# Designing a nanobody against a flavin reductase

Our target is a flavin reductase from Micromonosporaceae.

Target sequence: MEHNPDRPSWRCGVCGLPWPCDPAREHLARGRNRVDLAVLMWDHLEEAARDMPQAPASDLFDRFLRWTS

Starting nanobody, numbered sequentially along the chain: QVQLVESGGGLVQPGGSLRLSCAASGFTFSDYSMGWFRQDPGKEREFVAALITSLGLAAYADSVKGRFTISRDNAKNTLYLQMNNPKPEDTAVYYCARGKGGHPSIVPELYDYWGQGTQVTVSS

The predicted pose of the binder on its target:
């Protein structure tokens, strides 16, 4: 069962938590080194910023990028 | 040719302060995200702080939030790290780095040019 974001809310369609939830993070990291993961998550951050223009940039950075190291 | 030269490192007492500088040349400084990393011998470079131009954001490692401040002076092509209330754990070589393309991350591989480093030693 894939933990994908519902747009434009970016909540997980399976568990309802803010995406990426823990299962999504595990899936996104599978088969990717940290560089490819960071690039992928940067792209998702940009999509999320477009959907959620009032979300603070620091919150999006912490949510989408901080866990990728 | 791109060049980054750190300065301002040295010995500092706990509770004091120190300001690191990074003089940049060979590129349009204001167009690039910039970061500070640090490294102990035998370990990976650790993210400290970055100015992320696409987000208008100064981002910090949790271990330095509230104590360190990253800033830039585009007129002087200089990046700064103000280190307030340093702790012995902050002892490391500090590196200035330029972000690839403007999408920097906390991952060192997304930075393409690095300075030589400057040693910071916080006395115990």
């Amino acid at each position: 069962m894939e933990h994908n974001p519902d747009r434009p809310s970016w909540r997980c369609g399976v568990c309802g938590l803010p995406w990426p939830c823990d299962p999504a993070r595990e899936h996104l990291a599978r088969g990717r080194n940290r560089v490819d993961l960071a690039v992928l998550m940067w792209d998702h951050l940009e999509e999320a910023a477009r959907d959620m223009p009032q979300a603070p940039a620091s919150d999006l950075f912490d949510r989408f990028l901080r866990w990728t190291s | 040719q791109v060049q980054l030269v750190e300065s301002g490192g040295g010995l500092v007492q706990p509770g004091g302060s120190l300001r690191l500088s990074c003089a940049a040349s060979g590129f349009t400084f204001s167009d690039y995200s910039m970061g500070w990393f640090r490294q102990d011998p035998g370990k990976e470079r650790e993210f400290v702080a970055a100015l992320i131009t696409s987000l208008g954001l100064a981002a910090y490692a949790d271990s330095v939030k509230g104590r360190f401040t990253i800033s830039r002076d585009n007129a002087k092509n200089t990046l700064y790290l103000q280190m307030n209330n340093p702790k012995p754990e902050d002892t490391a070589v500090y590196y200035c780095a330029r972000g690839k393309g403007g999408h920097p991350s906390i991952v060192p591989e997304l930075y393409d040019y690095w300075g030589q480093g400057t040693q910071v030693t916080v006395s115990s």

Every structure here is a computer model, and every effect on binding is predicted from those models rather than measured.

## Isoleucine 52 to phenylalanine, valine 107 to proline

We begin with isoleucine 52 to phenylalanine and valine 107 to proline, and computed binding falls sharply. In the starting design, our reference, Ile52 in CDR2 rests against the target's Trp42 and Phe61, while Val107 in CDR3 meets its Arg34. A rigid ring might crowd those aromatic residues, but the variant cannot be placed reliably, so that is conjecture.

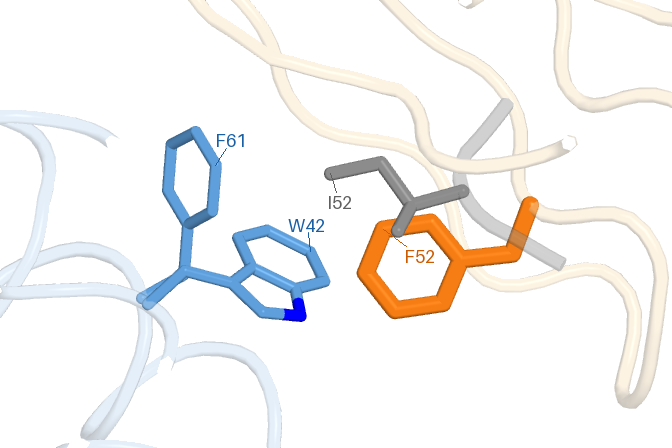
Isoleucine 52 to phenylalanine, overlaid on the reference pose by target Trp42 and Phe61, with the old side chain gray, the new one orange and the target blue. Dashes in these pictures mark polar contacts in a single prediction; the text follows the consensus of the predictions, so the two can differ.

## Leucine 55 to phenylalanine, histidine 103 to tyrosine

Leucine 55 to phenylalanine with histidine 103 to tyrosine is predicted to be very damaging. Leu55 in CDR2 and His103 in CDR3 both lean on the target's Trp42, and the histidine also hydrogen-bonds to it. Tyrosine may be unable to reproduce that bond, though no dependable model of the complex emerges.

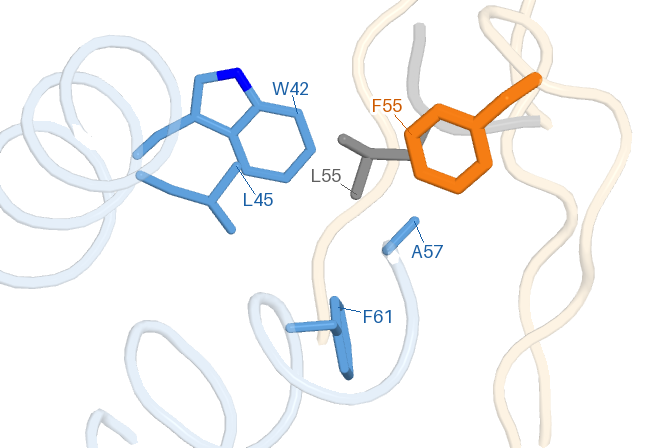
Leucine 55 to phenylalanine, overlaid on the reference pose near target Trp42, Leu45, Ala57 and Phe61.

## Leucine 57 to proline, leucine 110 to glutamine

With leucine 57 to proline and leucine 110 to glutamine, computed binding goes far down. Leu57 in CDR2 covers the target's Ser58 and Phe61, whereas Leu110 in CDR3 only grazes its Val35, Ala38 and Val39. Proline restricts the backbone and glutamine adds polarity beside a greasy surface. Either could hurt, and the binding position is unresolved.

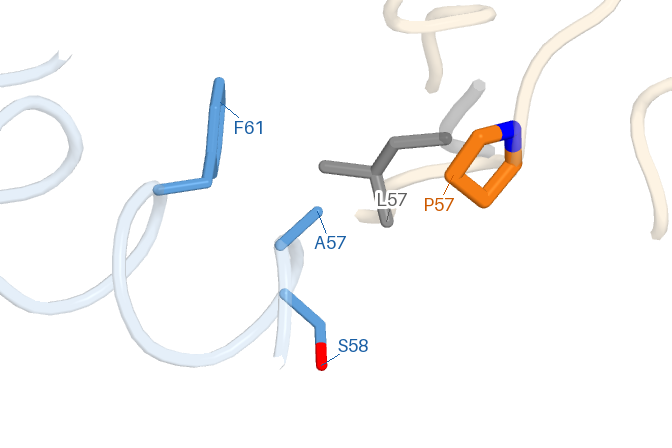
Leucine 57 to proline, overlaid on the reference pose beside target Ala57, Ser58 and Phe61.

## Leucine 55 to asparagine, histidine 103 to arginine

Next come leucine 55 to asparagine and histidine 103 to arginine, which are predicted to impair binding. Two of the nanobody's contacts with target Trp42 change at once, one becoming polar and the other long and charged. Plausibly the indole ring is less well covered, but the new contacts are uncertain.

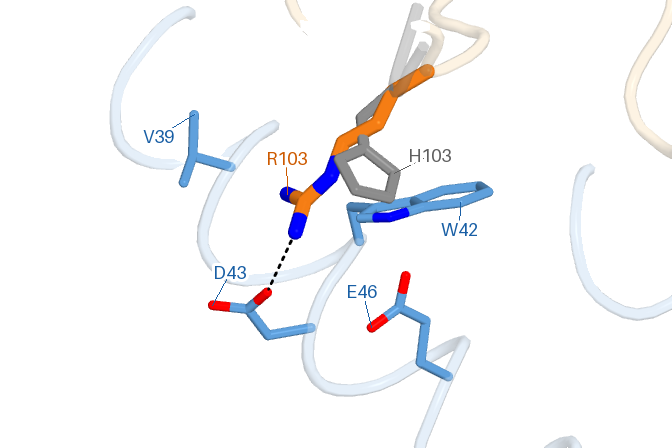
Histidine 103 to arginine, with target Val39, Trp42, Asp43 and Glu46.

## Serine 105 to phenylalanine, leucine 110 to tryptophan

Serine 105 to phenylalanine plus leucine 110 to tryptophan lowers computed binding greatly. Both CDR3 residues make only glancing contact in the reference, Ser105 with the target's Ala38 and Thr68. Light contact need not mean room for a large ring, although without a trustworthy pose we cannot confirm crowding.

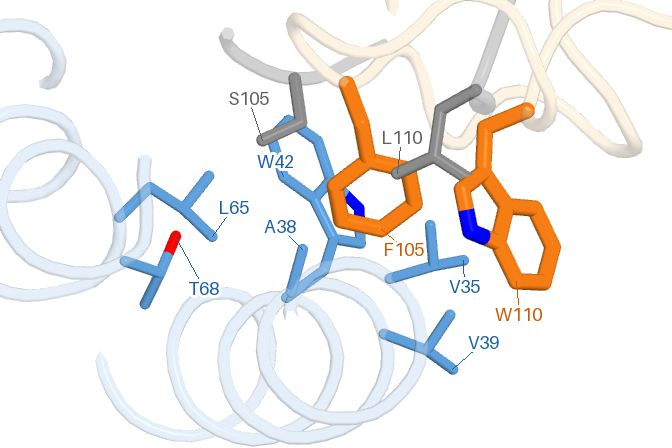
Serine 105 to phenylalanine and leucine 110 to tryptophan, among target Val35, Ala38, Val39, Trp42, Leu65 and Thr68.

## Leucine 57 to arginine, histidine 103 to tyrosine

Combining leucine 57 to arginine with histidine 103 to tyrosine is predicted to impair binding severely. A charge replaces the leucine covering target Phe61, and the histidine that bonds to target Trp42 is gone. The pose is again uncertain. His103 looks valuable in this reference, but we never see it replaced alone.

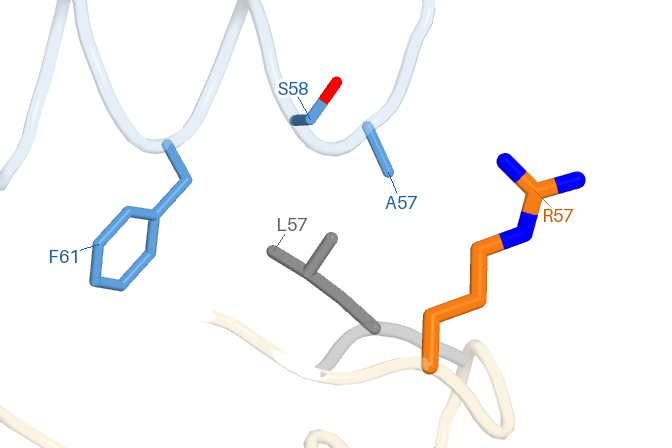
Leucine 57 to arginine, overlaid on the reference pose next to target Ala57, Ser58 and Phe61.

## Isoleucine 52 to tyrosine, glutamate 109 to lysine

For isoleucine 52 to tyrosine and glutamate 109 to lysine, the prediction is a large loss of binding. Glu109 in CDR3 forms a salt bridge with the target's Arg34 and touches its Val35. Lysine would turn that attraction into repulsion, while position 52 again receives a bulky ring. Both explanations are inferences, since the variant finds no convincing placement. The starting design remains our reference.

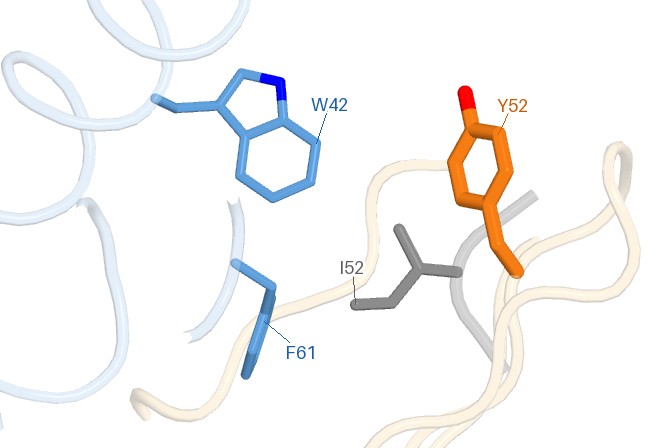
Isoleucine 52 to tyrosine, overlaid on the reference pose by target Trp42 and Phe61.

## Serine 33 to aspartate, glycine 102 to asparagine

Now take serine 33 to aspartate and glycine 102 to asparagine: computed binding goes up. Position 33 in CDR1 has no lasting target contact before or after. In CDR3, Gly102 only brushes the target's Trp42, whereas Asn102 hydrogen-bonds to it through the backbone.

Elsewhere, the nanobody's Leu55 reaches target Leu45, its His103 reaches target Val39, and its framework Lys65 forms a salt bridge with target Asp62. The whole interface seems to settle more closely, though we cannot divide the credit between the replacements. This variant becomes the reference.

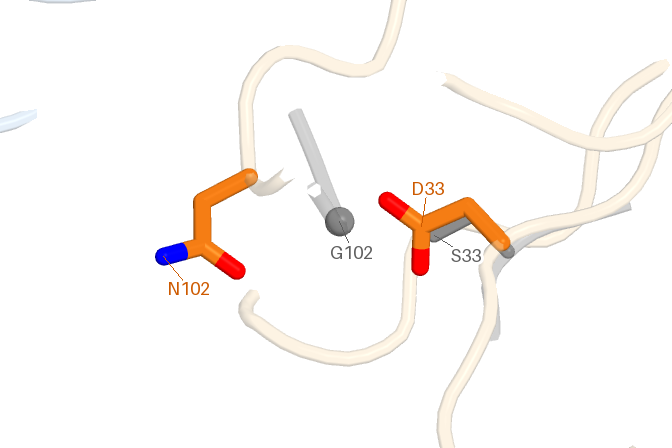
Glycine 102 to asparagine and serine 33 to aspartate, with no target residue near enough to be drawn.

## Threonine 53 to isoleucine, valine 107 to proline

Threonine 53 to isoleucine with valine 107 to proline is predicted to be tolerated, with binding about level. Position 53 in CDR2 stays off the target. Pro107 keeps valine's contacts with target Arg34 and Ala38 and adds Val35. So proline can fit here, which hints that Phe52 was the problem in our first variant, although the background differs. We keep the reference.

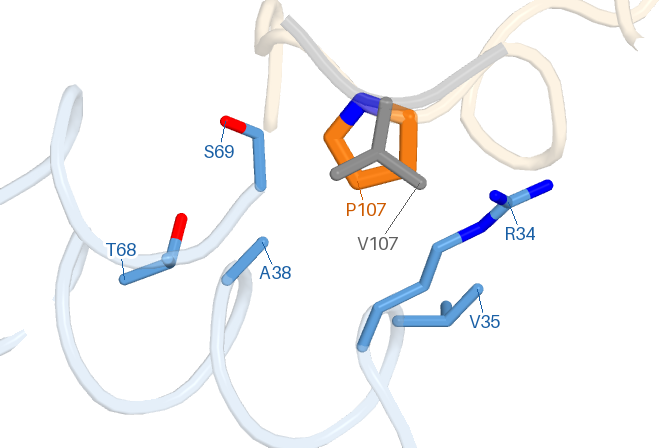
Valine 107 to proline, with target Arg34, Val35, Ala38, Thr68 and Ser69.

## Leucine 55 to phenylalanine, serine 105 to proline

Leucine 55 to phenylalanine, this time with serine 105 to proline, is predicted to be highly advantageous. Phe55 keeps the target's Trp42 and Leu45 and trades its Ala57 for Glu46 and Ala49. Where Ser105 skimmed target Ala38, Pro105 nestles against Trp42, Phe61 and Leu65.

The neighboring Pro104 now engages target Ala38, Val39 and Leu65. Meanwhile, His103 stops pressing against target Val39 and Trp42, and Ile52 leaves target Phe61. One reading is that adjacent prolines stiffen CDR3 and seat it on the hydrophobic helical surface, though Phe55 may contribute too. We carry both replacements into a new reference.

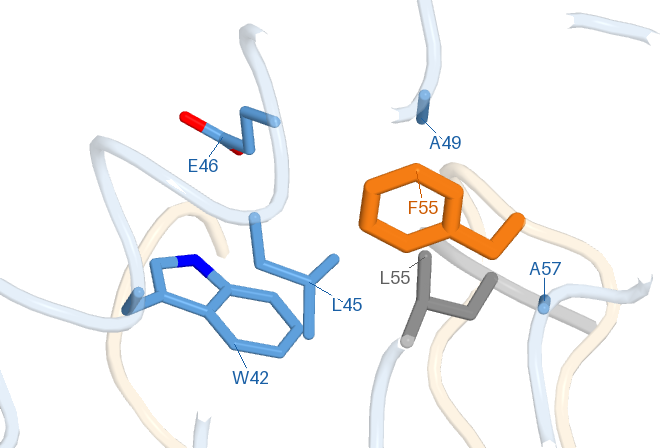
Leucine 55 to phenylalanine, with target Trp42, Leu45, Glu46, Ala49 and Ala57.

## Proline 104 to valine, isoleucine 106 to phenylalanine

Computed binding drops steeply with proline 104 to valine and isoleucine 106 to phenylalanine. Val104 keeps the target's Ala38 and Val39 but lets go of Trp42 and Leu65. Phe106 adds target Ala38 and Ser69 to isoleucine's Phe61 and Leu65, yet Pro105 loses target Leu65 and Glu109 loses its salt bridge to target Arg34. The loop appears to be nudged out of its seat, and the reference stands.

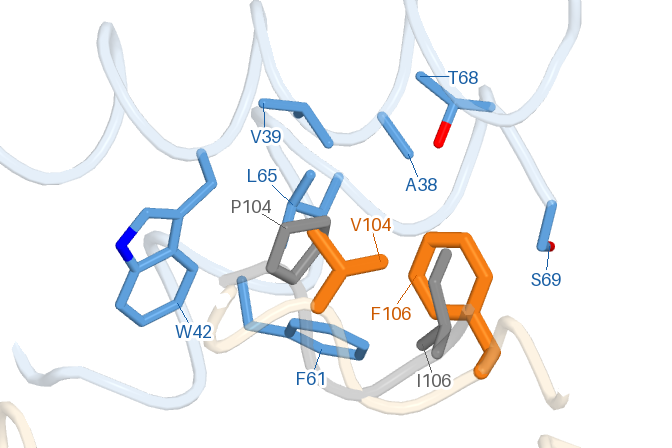
Isoleucine 106 to phenylalanine and proline 104 to valine, among target Ala38, Val39, Trp42, Phe61, Leu65 and Ser69.

## Phenylalanine 55 to leucine, glycine 99 to leucine

Phenylalanine 55 to leucine, together with glycine 99 to leucine, is predicted to improve binding. The restored Leu55 holds the target's Trp42 and Leu45 but gives up Glu46 and Ala49, and Pro105 loses target Phe61. Position 99 in CDR3 has no persistent target contact either way, so the contacts do not explain the gain. Leu99 might steady the loop from within. We adopt this variant as the reference.

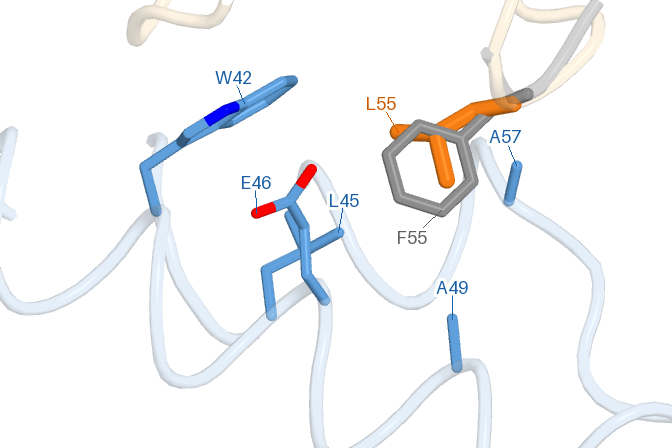
Phenylalanine 55 to leucine, with target Trp42, Leu45, Glu46, Ala49 and Ala57.

## Leucine 55 to valine, isoleucine 106 to tyrosine

Leucine 55 to valine and isoleucine 106 to tyrosine prove strongly damaging in the prediction. Val55 retains the target's Trp42 and Leu45. Tyr106 spreads onto target Ala38 and Ser69 and hydrogen-bonds to Thr68 and the backbone of Leu65. The nanobody's Ser54 also bonds to target Glu46, its Leu57 reaches Trp42, and its Pro105 regains Phe61.

However, both Pro104 and Pro105 lose target Leu65. As with Phe106, a ring here may pry the loop away, at a cost the extra contacts do not repay. The reference is unchanged.

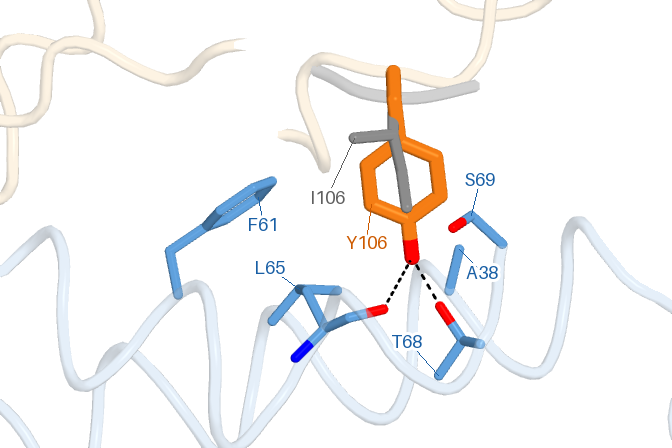
Isoleucine 106 to tyrosine, with target Ala38, Phe61, Leu65, Thr68 and Ser69.

## Asparagine 102 to arginine, valine 107 to isoleucine

Asparagine 102 to arginine with valine 107 to isoleucine leaves computed binding essentially unchanged. In this reference Asn102 hydrogen-bonds to the target's Trp42 and Glu46, which arginine hardly reaches. Ile107 keeps target Val35 and adds Ala38. Either the bonds are dispensable or the added contact offsets them, and we stay with the reference.

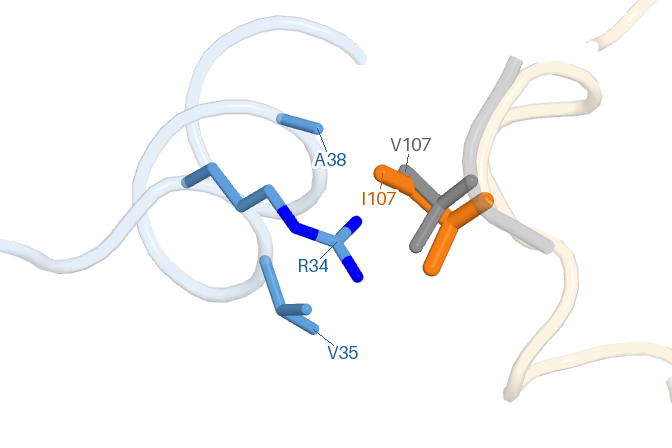
Valine 107 to isoleucine, beside target Arg34, Val35 and Ala38.

## Leucine 57 to tyrosine, asparagine 102 to isoleucine

When we make leucine 57 to tyrosine and asparagine 102 to isoleucine, computed binding goes down heavily. Tyr57 meets the same target residues as leucine: Ala57, Ser58 and Phe61. Ile102 forfeits the hydrogen bonds to target Trp42 and Glu46, but so did the tolerated arginine, so the contacts alone do not account for this. Tyrosine may fit poorly, or position 102 may need polarity. Neither replacement is kept.

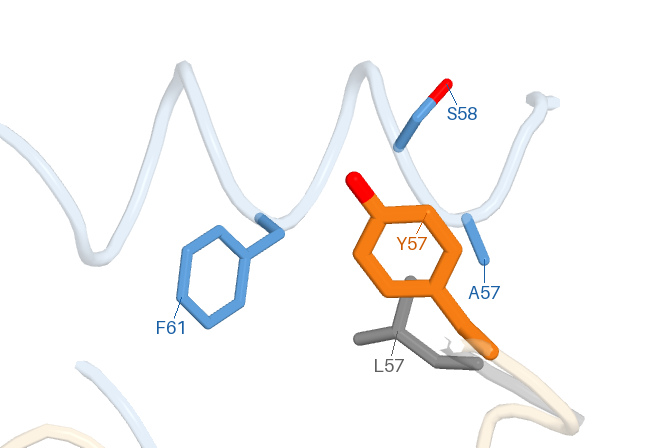
Leucine 57 to tyrosine, against target Ala57, Ser58 and Phe61.

## Proline 104 to phenylalanine, proline 105 to isoleucine

Proline 104 to phenylalanine with proline 105 to isoleucine is predicted to weaken binding drastically. Both prolines sit against the target's Trp42 and Leu65, and Pro104 also covers its Ala38 and Val39. The replacements are hydrophobic, yet no reliable pose results, suggesting that compact shape and backbone restraint matter here. We retain the prolines.

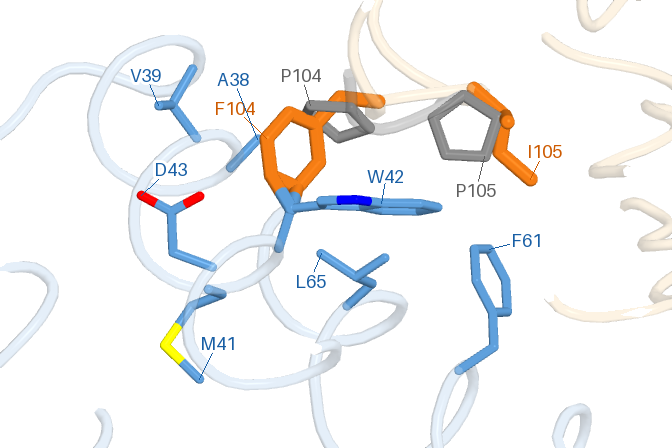
Proline 104 to phenylalanine and proline 105 to isoleucine, among target Ala38, Val39, Trp42, Phe61 and Leu65.

## Proline 104 to leucine, isoleucine 106 to phenylalanine

With proline 104 to leucine and isoleucine 106 to phenylalanine, computed binding falls far below the reference. Both original residues touch the target's Leu65, and both replacements are bulkier. The modelled position is too uncertain to read, but the result echoes the Val104 and Phe106 pairing, so the reference holds.

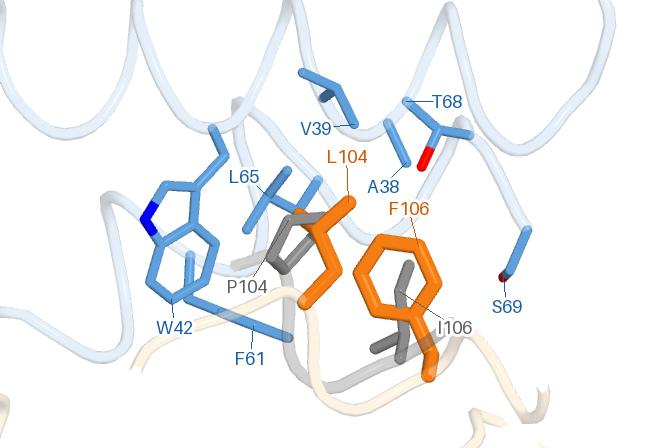
Proline 104 to leucine and isoleucine 106 to phenylalanine, among target Ala38, Val39, Trp42, Phe61, Leu65 and Thr68.

## The resulting design and what the target wants

Our best design carries serine 33 to aspartate, glycine 99 to leucine, glycine 102 to asparagine and serine 105 to proline, with position 55 back at leucine. Its interface is modelled with confidence, and its predicted binding is far better than at the start.

Final sequence: QVQLVESGGGLVQPGGSLRLSCAASGFTFSDYDMGWFRQDPGKEREFVAALITSLGLAAYADSVKGRFTISRDNAKNTLYLQMNNPKPEDTAVYYCARLKGNHPPIVPELYDYWGQGTQVTVSS

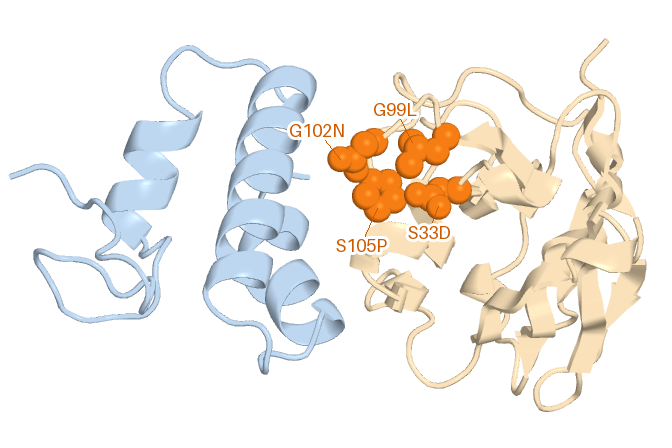
The final complex, with the target pale blue, the nanobody pale orange and the side chains that differ from the start as orange spheres.

The predictions favor a close, nonpolar fit over the target's Trp42, Phe61 and Leu65. In CDR3, that means compact prolines at 104 and 105 and isoleucine at 106, while position 107 accepts valine, isoleucine or proline near target Val35. In CDR2, Ile52 and Leu55 cover target Trp42, with phenylalanine also workable at 55. The nanobody's Leu57, Ala59 and framework Phe47 cover target Phe61.

Around this core, the favored design has a polar residue at 102 and complementary charges. The nanobody's Glu109 pairs with target Arg34, its Asp62 with target Arg66, and its Lys65 with target Asp62, despite lying near the like-charged Arg66. The backbone of its Tyr60 also hydrogen-bonds to that arginine.

The predictions argue against aromatic rings at 52, 57 and 106, proline or arginine at 57, replacing Pro104, and reversing the charge at 109. They also urge caution at 103 and 110. Because every replacement comes paired with another, these warnings are inferences. Above all, the models favor keeping CDR3 seated against the target's Trp42 and Leu65 over adding contacts with larger side chains.